# Designing a minibinder against gluconate 2-dehydrogenase subunit 3

The target is gluconate 2-dehydrogenase subunit 3 from Leeuwenhoekiella, possibly one domain of the full protein. The site is mostly helical, with aromatic and aliphatic side chains set among charged and polar ones.

Target sequence: MIRVFGMVLLLMLTSCLTRDERISEFQEKLGLEKAQVLNDMVDHFENRLQVLYPKLELKDAYLQLLEDLEHQALDNTEMQFQWPEALLLKDINSGLQDDFYMQKFNSKTLNQEGVFFKAMRSQSYYDELIAEYFWVLEQTGRITPSQFASGMLRFDFDPNNFFHKRILVFQFSP

Starting binder, 80 residues: LDVRRLLRFAGLDGDDSNVKVRVVPPSEVDPAIREAALADAPDSEPLYVALEYDDHTEVRAIVGLSAEDRAELRAAIEAL

Predicted complex (target, then binder):
């Protein structure tokens, strides 16, 4: 009896989050309106992937994009995801754009103290790809498309992973 | 700068025995690659790295580094 209660209490004290709890926590940290705008950006990105790779299933299209980026097989027009004006306005009006970038005199730089970066980096304990991508961004401020693709493939980008999809959307964000 | 961590992310740590990695001067780099790297980070000098496969070579750029970090990264690649 006491050993069983002790084991249950120990399990309750180990605060490992499930996948759904991690997503819920992320969305609460980001803000629910910003989280919905980011979801809409993922939906648009996936629609553009299907246009770029019409014969591939979505998961294969993600991986083909990374292969093509790594080998520099896409031109500048193929790397534009044609963000709709309505979605650009949601990005600006929700404040999500300001969480990505800040305007300094004569330049636009990463807002690494913004809520998006804080919410994503909070997941680094659970996910090596998240940890490595945001560490490189912190050091360089910018990652080229081929360097990005190499990192994603090397750290096992998962086309079904909620957070990995949001790394891609951010990388190609307006 | 943790140069090994950066090289690992970029696929430049020499872990793949089928590819050789070396630093290349800008004069050996395709102008399109140089132009793209400078557009990505106009305020920093790129470090160009060749990945030499059996049948072709790919050149990548690492951007956004200070001169000191770039020199450290160059030295680490040359030591591979």
């Amino acid at each position: 009896m006491i050993r069983v209660f002790g084991m249950v209490l120990l399990l309750m004290l180990t605060s490992c989050l499930t996948r759904d709890e991690r997503i819920s926590e992320f969305q609460e940290k980001l803000g629910l309106e910003k989280a919905q705008v980011l979801n809409d950006m993922v939906d648009h990105f996936e629609n553009r992937l299907q246009v770029l790779y019409p014969k591939l299933e979505l998961k294969d299209a993600y991986l083909q994009l990374l292969e093509d980026l790594e080998h520099q097989a896409l031109d500048n027009t193929e790397m534009q995801f044609q963000w709709p004006e309505a979605l650009l306005l949601k990005d600006i009006n929700s404040g999500l754009q300001d969480d990505f970038y800040m305007q300094k005199f004569n330049s636009k730089t990463l807002n690494q103290e913004g809520v998006f970066f804080k919410a994503m980096r909070s997941q680094s304990y659970y996910d090596e790809l998240i940890a490595e991508y945001f560490w490189v961004l912190e050091q360089t401020g910018r990652i080229t498309p081929s360097q990005f693709a190499s990192g994603m493939l090397r750290f096992d980008f998962d086309p079904n992973n909620f957070f990995h999809k949001r790394i891609l959307v951010f990388q190609f964000s307006p | 700068l943790d140069v090994r961590r950066l090289l690992r992310f970029a696929g430049l740590d020499g872990d793949d025995s089928n590819v050789k990695v070396r630093v290349v001067p800008p004069s050996e780099v395709d102008p399109a690659i140089r132009e793209a790297a400078l557009a990505d980070a106009p305020d920093s000098e790129p470090l160009y790295v060749a990945l030499e496969y059996d049948d072709h070579t790919e050149v990548r750029a690492i951007v956004g580094l200070s001169a000191e970090d770039r020199a450290e990264l160059r030295a680490a690649i040359e030591a591979l």

All structures here are modelled, and every effect on binding is a computed judgement of a predicted interface, with nothing measured.

The binder's first helix lies against the target's Glu132, Trp135, Val136 and Phe155, while its third strand runs past the target's Glu70 to Gln72 and Thr144. Every swap below is in the binder, and each variant is made from and compared with the running best, initially the starting design.

Variant 1. With L1M, R5E and D40N, the design is predicted to bind much worse. Binder Leu1 originally rests on target Gln139, Arg5 packs on target Trp135 and forms a salt bridge with Glu132, and Asp40 hydrogen-bonds through backbone to target Arg142. The variant has no reliable pose. Placing a glutamate beside Glu132 plausibly turns attraction into repulsion, but the three swaps cannot be separated.

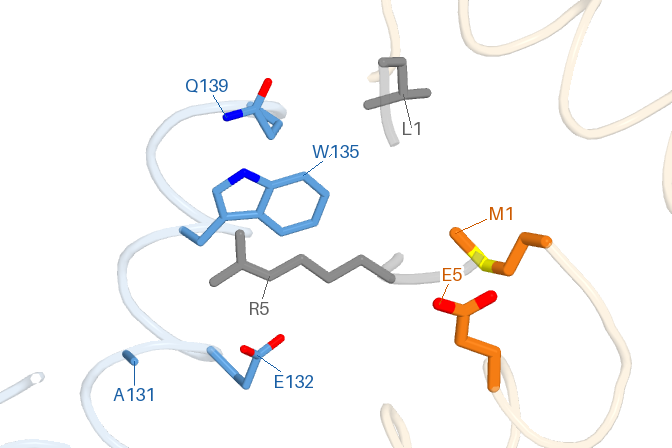
R5E and L1M overlaid on the earlier pose near target Ala131, Glu132, Trp135 and Gln139, with old side chains gray, new ones orange and target residues blue. In every panel, a dashed line is a polar contact in that particular model; the text goes by what most predictions agree on, which may be fewer bonds.

Variant 2. R60V is expected to give a much weaker binder. From the third strand, arginine forms a salt bridge with target Glu70 and a hydrogen bond with Ser150, whereas the short, uncharged valine makes no lasting contact. Binder Phe9 also loses its packing on target Gln147 and Met152. New hydrogen bonds to target Gln72, Thr144 and Arg154 apparently fail to compensate.

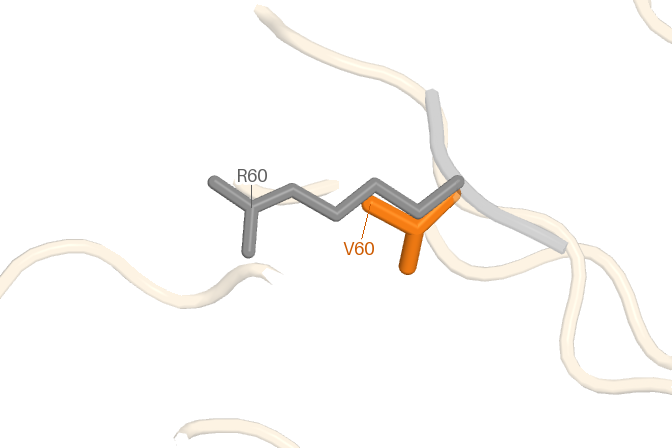
R60V, with the old binder overlaid on the new pose and no target residue near enough to draw.

Variant 3. Combining L1I, D13A and D40S leads to far worse predicted binding. Alanine cannot keep the salt bridge from binder loop residue Asp13 to target Arg154, and the other swaps alter residues touching target Gln139 and Arg142. Lost charge pairing may contribute, though without a dependable pose the cause stays open.

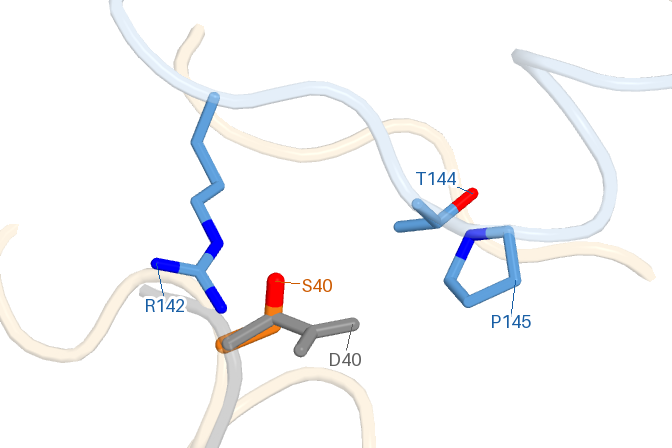
D40S overlaid on the earlier pose beside target Arg142, Thr144 and Pro145.

Variant 4. The variant carrying F9V, V59I and A61G is expected to be a far weaker binder. In the first helix, binder Phe9 nestles among the target's Glu132, Tyr133, Val136, Gln147, Gly151, Met152 and Phe155, a space valine would probably underfill. Binder Val59 and Ala61 make backbone hydrogen bonds to target Gln72 and Thr144, and glycine could loosen that strand. No convincing complex emerges to distinguish these explanations.

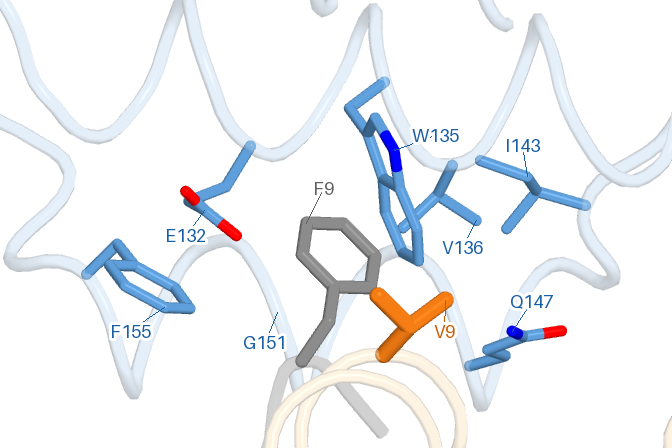
F9V overlaid on the earlier pose among target residues including Glu132, Val136, Gly151 and Phe155.

Variant 5. Predicted binding becomes much worse with R5F, F9Y and A10N, and the binder's placement is uncertain. Phenylalanine at position 5 gives up the charge that pairs with target Glu132. Tyrosine at 9 adds a hydroxyl to largely nonpolar surroundings, and asparagine adds bulk where binder Ala10 meets target Gln147 and Ser150. Any of these could be responsible.

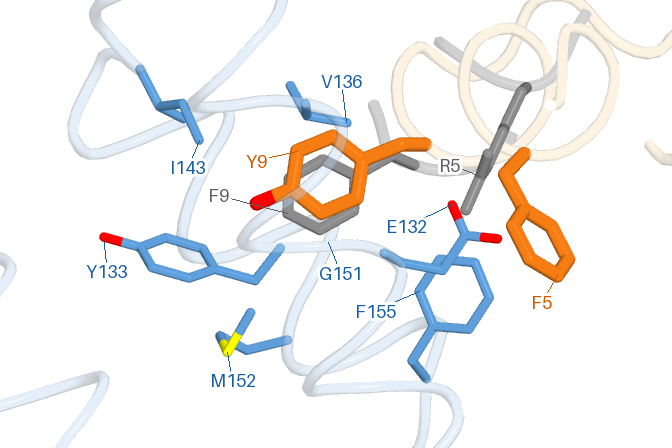
F9Y and R5F with target residues including Glu132, Tyr133, Met152 and Phe155.

Variant 6. I62V is predicted to bind far worse. Both side chains only graze target Gln147 from the third strand, so the direct contact does not explain the drop. Elsewhere, binder Phe9 loses packing on target Gln147, Glu58 loses packing on target His71, and Ala61 loses its hydrogen bond to target Thr144. The extra methyl group of isoleucine may help position the strand.

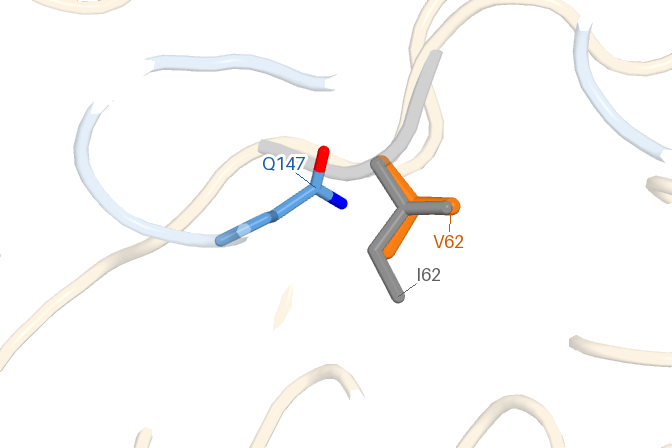
I62V beside target Gln147.

Variant 7. R8V yields a design expected to be a weaker binder. Valine keeps this first-helix position's packing on target Phe155 and its backbone hydrogen bond to Arg154, but cannot reproduce arginine's salt bridge with target Glu128. Binder Gly11 gains a hydrogen bond to target Ser150, while Phe9 slips off target Gln147. The lost charge or the shorter reach may account for the cost.

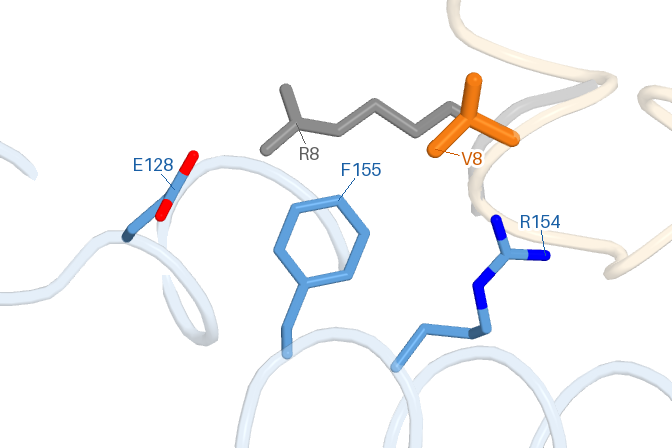
R8V with target Glu128, Arg154 and Phe155.

Variant 8. Together, F9I, G11E and E58L are predicted to make binding much worse. Isoleucine replaces the binder's well-enclosed ring, glutamate adds a side chain where the loop brushes target Ser150 and Arg154, and leucine cannot make Glu58's hydrogen bond to target His71. With no trustworthy pose, none can be singled out.

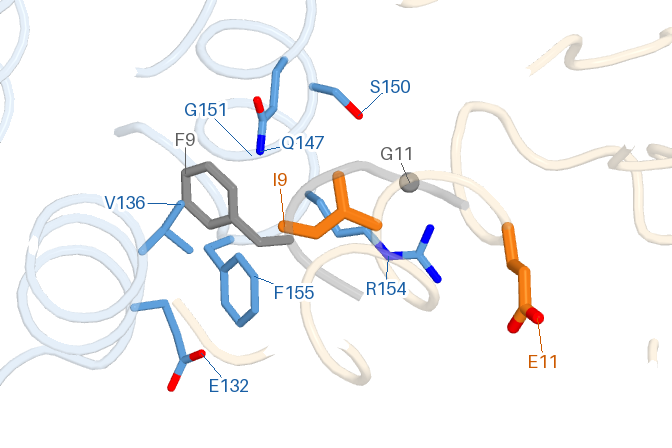
F9I and G11E overlaid on the earlier pose near target residues including Val136, Ser150, Arg154 and Phe155.

Variant 9. A much weaker binder is expected from R60Q. Glutamine packs on target Gln147 and hydrogen-bonds to it and to Ser146, but arginine's links to target Glu70 and Ser150 disappear. Some packing is gained elsewhere, while binder Phe9 again loses target Gln147 and Met152, and Glu58 loses its hydrogen bond to target His71. Taken with R60V, this suggests that position 60 needs both length and positive charge.

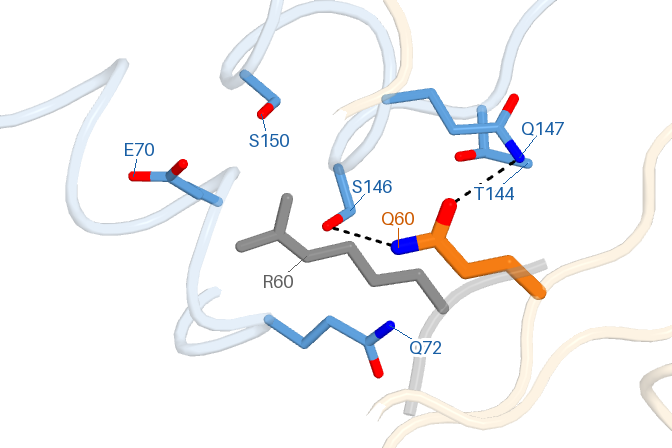
R60Q with target Glu70, Gln72, Thr144, Ser146, Gln147 and Ser150.

Variant 10. L1N alone is predicted to bind far worse. The binder's terminal leucine packs on target Gln139, and with the smaller, polar asparagine the complex cannot be modelled with confidence. Nonpolar bulk may matter here, although one contact hardly explains so large an effect.

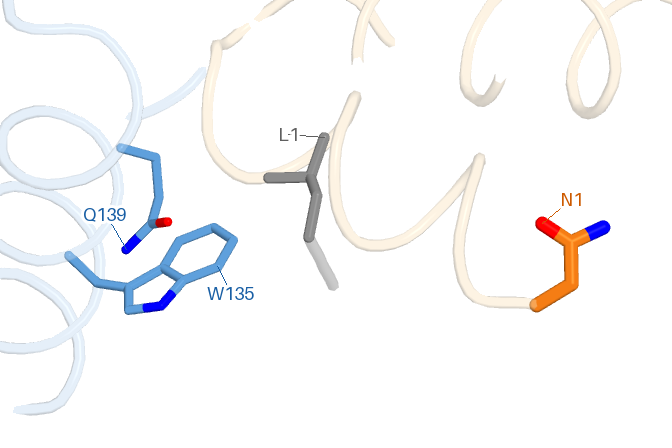
L1N overlaid on the earlier pose beside target Trp135 and Gln139.

Variant 11. With R8M, the design is expected to be a much weaker binder. Methionine retains the backbone hydrogen bond to target Arg154 but loses both the Glu128 salt bridge and the packing on Phe155. Binder Phe9 and Ala61 also lose contacts with target Gln147 and Thr144, respectively. Valine kept Phe155 and cost less, which hints that this packing matters.

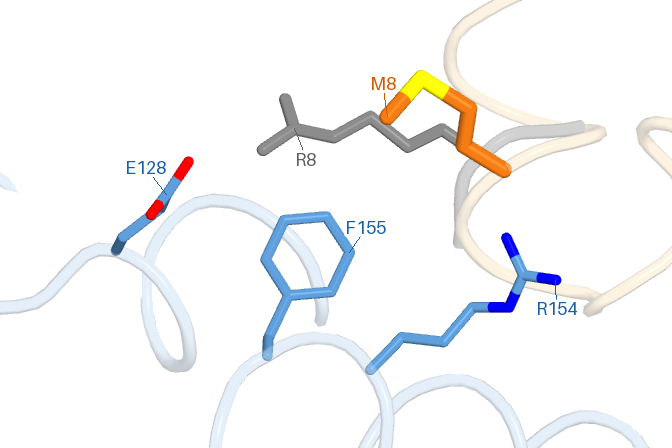
R8M with target Glu128, Arg154 and Phe155.

Variant 12. P42Q is predicted to bind better. Proline in this binder loop has no persistent contact with the target, whereas glutamine hydrogen-bonds to the backbone of target Lys108 and packs on Arg142. Its longer, polar side chain seems to extend the interface without displacing existing contacts. P42Q is carried forward in the new running best.

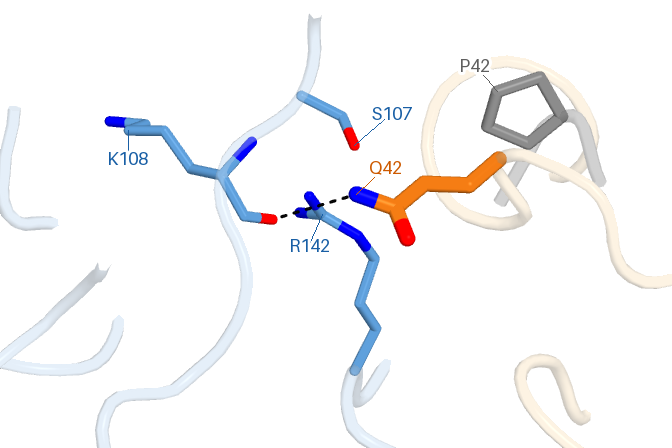
P42Q with target Ser107, Lys108 and Arg142.

Variant 13. Adding L1F, R8K and D40E gives far worse predicted binding. A rigid ring replaces the leucine on target Gln139, lysine replaces the arginine contacting target Glu128, Arg154 and Phe155, and the acid beside target Arg142 grows longer. Both charges are conserved, but no credible pose shows which change is troublesome.

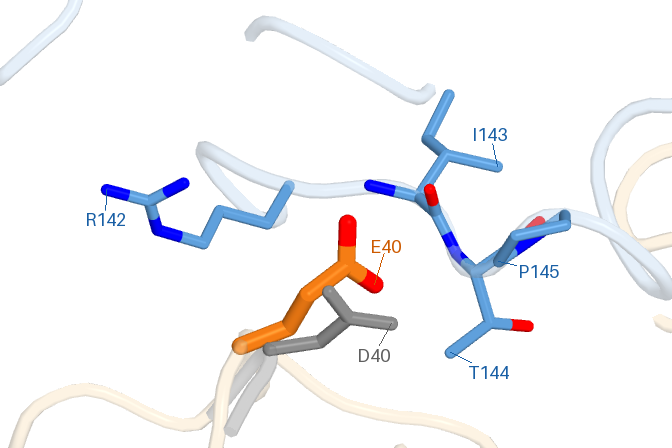
D40E overlaid on the earlier pose near target Arg142, Ile143, Thr144 and Pro145.

Variant 14. L1I, L6D and I33V produce what is expected to be a far weaker binder, again without a settled pose. Binder Leu6 covers target Trp135 and Val136, where aspartate would press a charge against a nonpolar surface. That is a plausible cause, but the swaps at binder Leu1, on target Gln139, and Ile33, which skims target Gln72, may also contribute.

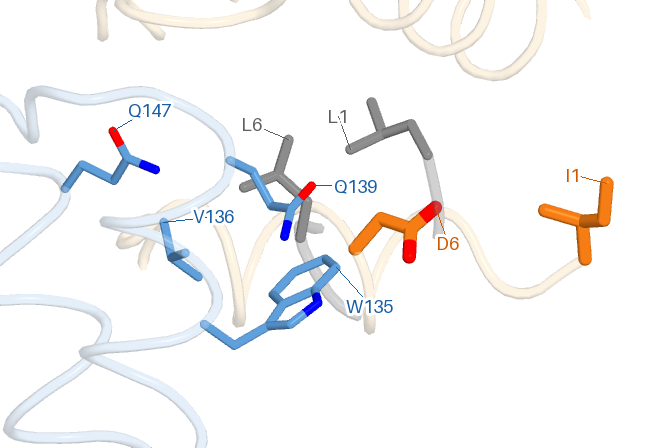
L6D and L1I overlaid on the earlier pose near target Trp135, Val136, Gln139 and Gln147.

Variant 15. With R8K, A10S and D40E, the design is predicted to bind better. Binder Lys8 gives up the salt bridge to target Glu128 and the hydrogen bond to Arg154, but packs on Arg154 and Phe155. Ser10 trades alanine's contacts for a hydrogen bond to target Gln147. In the second helix, Glu40 keeps the backbone hydrogen bond to target Arg142 and adds packing on it. Binder Arg60 also gains contacts with target Ser146 and Gln147, and Ile62 now packs on Gln147.

No single swap can take the credit, and all three join P42Q in the running best. Since R8K and D40E also appear in variant 13, that loss probably reflects L1F, the absence of A10S, or both.

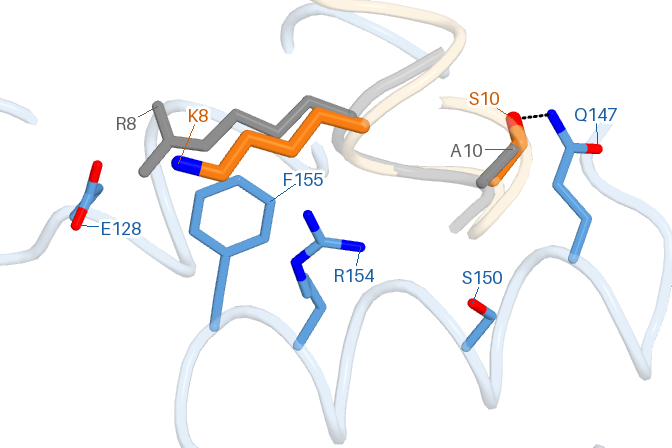
R8K and A10S with target Glu128, Gln147, Ser150, Arg154 and Phe155.

Variant 16. The combination of D2F, D15E and R60Q is expected to be a much weaker binder. Binder Phe2 packs on target Trp135 as aspartate did, but Glu15 fails to keep the salt bridge to target Arg154 despite its unchanged charge. Gln60 retains only packing on target Gln147, losing Glu70, Ser146 and Ser150. Binder Lys8 also comes off target Arg154. The result fits the earlier cost of R60Q, though the other swaps may add to it.

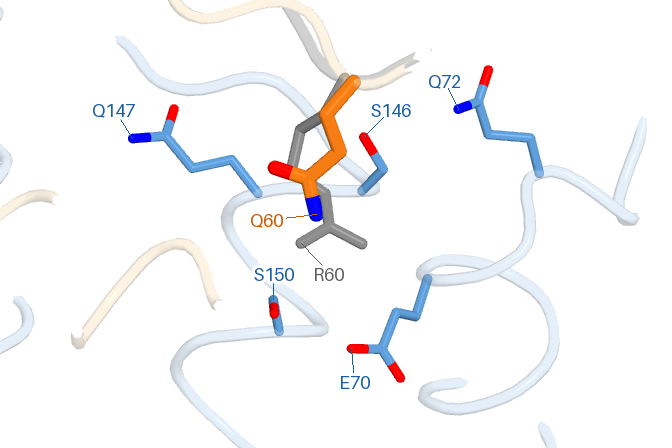
R60Q with target Glu70, Gln72, Ser146, Gln147 and Ser150.

Variant 17. I62T is predicted to bind much worse. Isoleucine packs on target Gln147, which the smaller, polar threonine scarcely reaches. Binder Arg60 loses its hydrogen bond to target Ser146 and its packing on Gln147, and Phe9 loses target Ile143, although Ser10 gains contacts with target Gln147 and Ser150. As with I62V, shrinking this residue seems to unsettle contacts beyond its own.

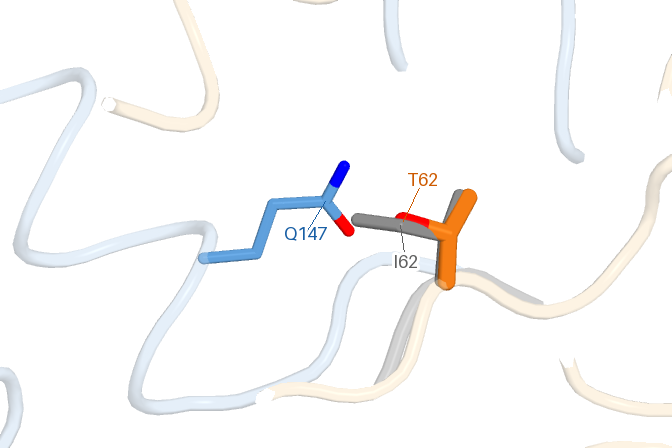
I62T beside target Gln147.

The best design overall is variant 15, carrying R8K, A10S, D40E and P42Q. It has a confidently modelled interface and is predicted to bind far better than the starting design.

Final binder: LDVRRLLKFSGLDGDDSNVKVRVVPPSEVDPAIREAALAEAQDSEPLYVALEYDDHTEVRAIVGLSAEDRAELRAAIEAL

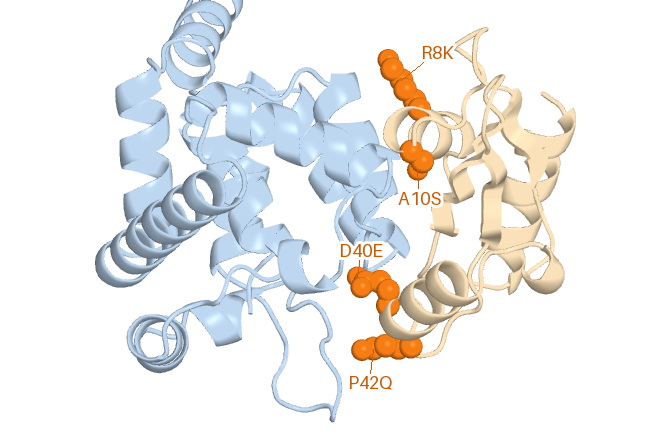
The final complex, with the target pale blue, the binder pale orange and side chains that differ from the start as orange spheres.

Against this target, the predictions favor a first helix that seats Phe9 among the target's Tyr133, Val136, Met152 and Phe155, lays Leu6 on target Trp135 and pairs Arg5 with target Glu132. Acidic Asp13 and Asp15 in the following loop meet target Arg154. These preferences rest on contacts and combined swaps, so they are less certain individually. Single swaps support Leu1 against target Gln139 and, on the third strand, a long, positive Arg60 for target Glu70 and a bulky, nonpolar Ile62 beside target Gln147.

The predictions also favor polar reach around target Arg142, from Gln42 and possibly Glu40. In the best combination, a small hydroxyl-bearing Ser10 bonds to target Gln147 and Lys8 packs on target Phe155, with no need for the Glu128 salt bridge. They argue against neutralizing position 60, shrinking position 62, or putting valine or methionine at position 8, and every variant that replaces Leu1 or Phe9 is predicted to bind much worse.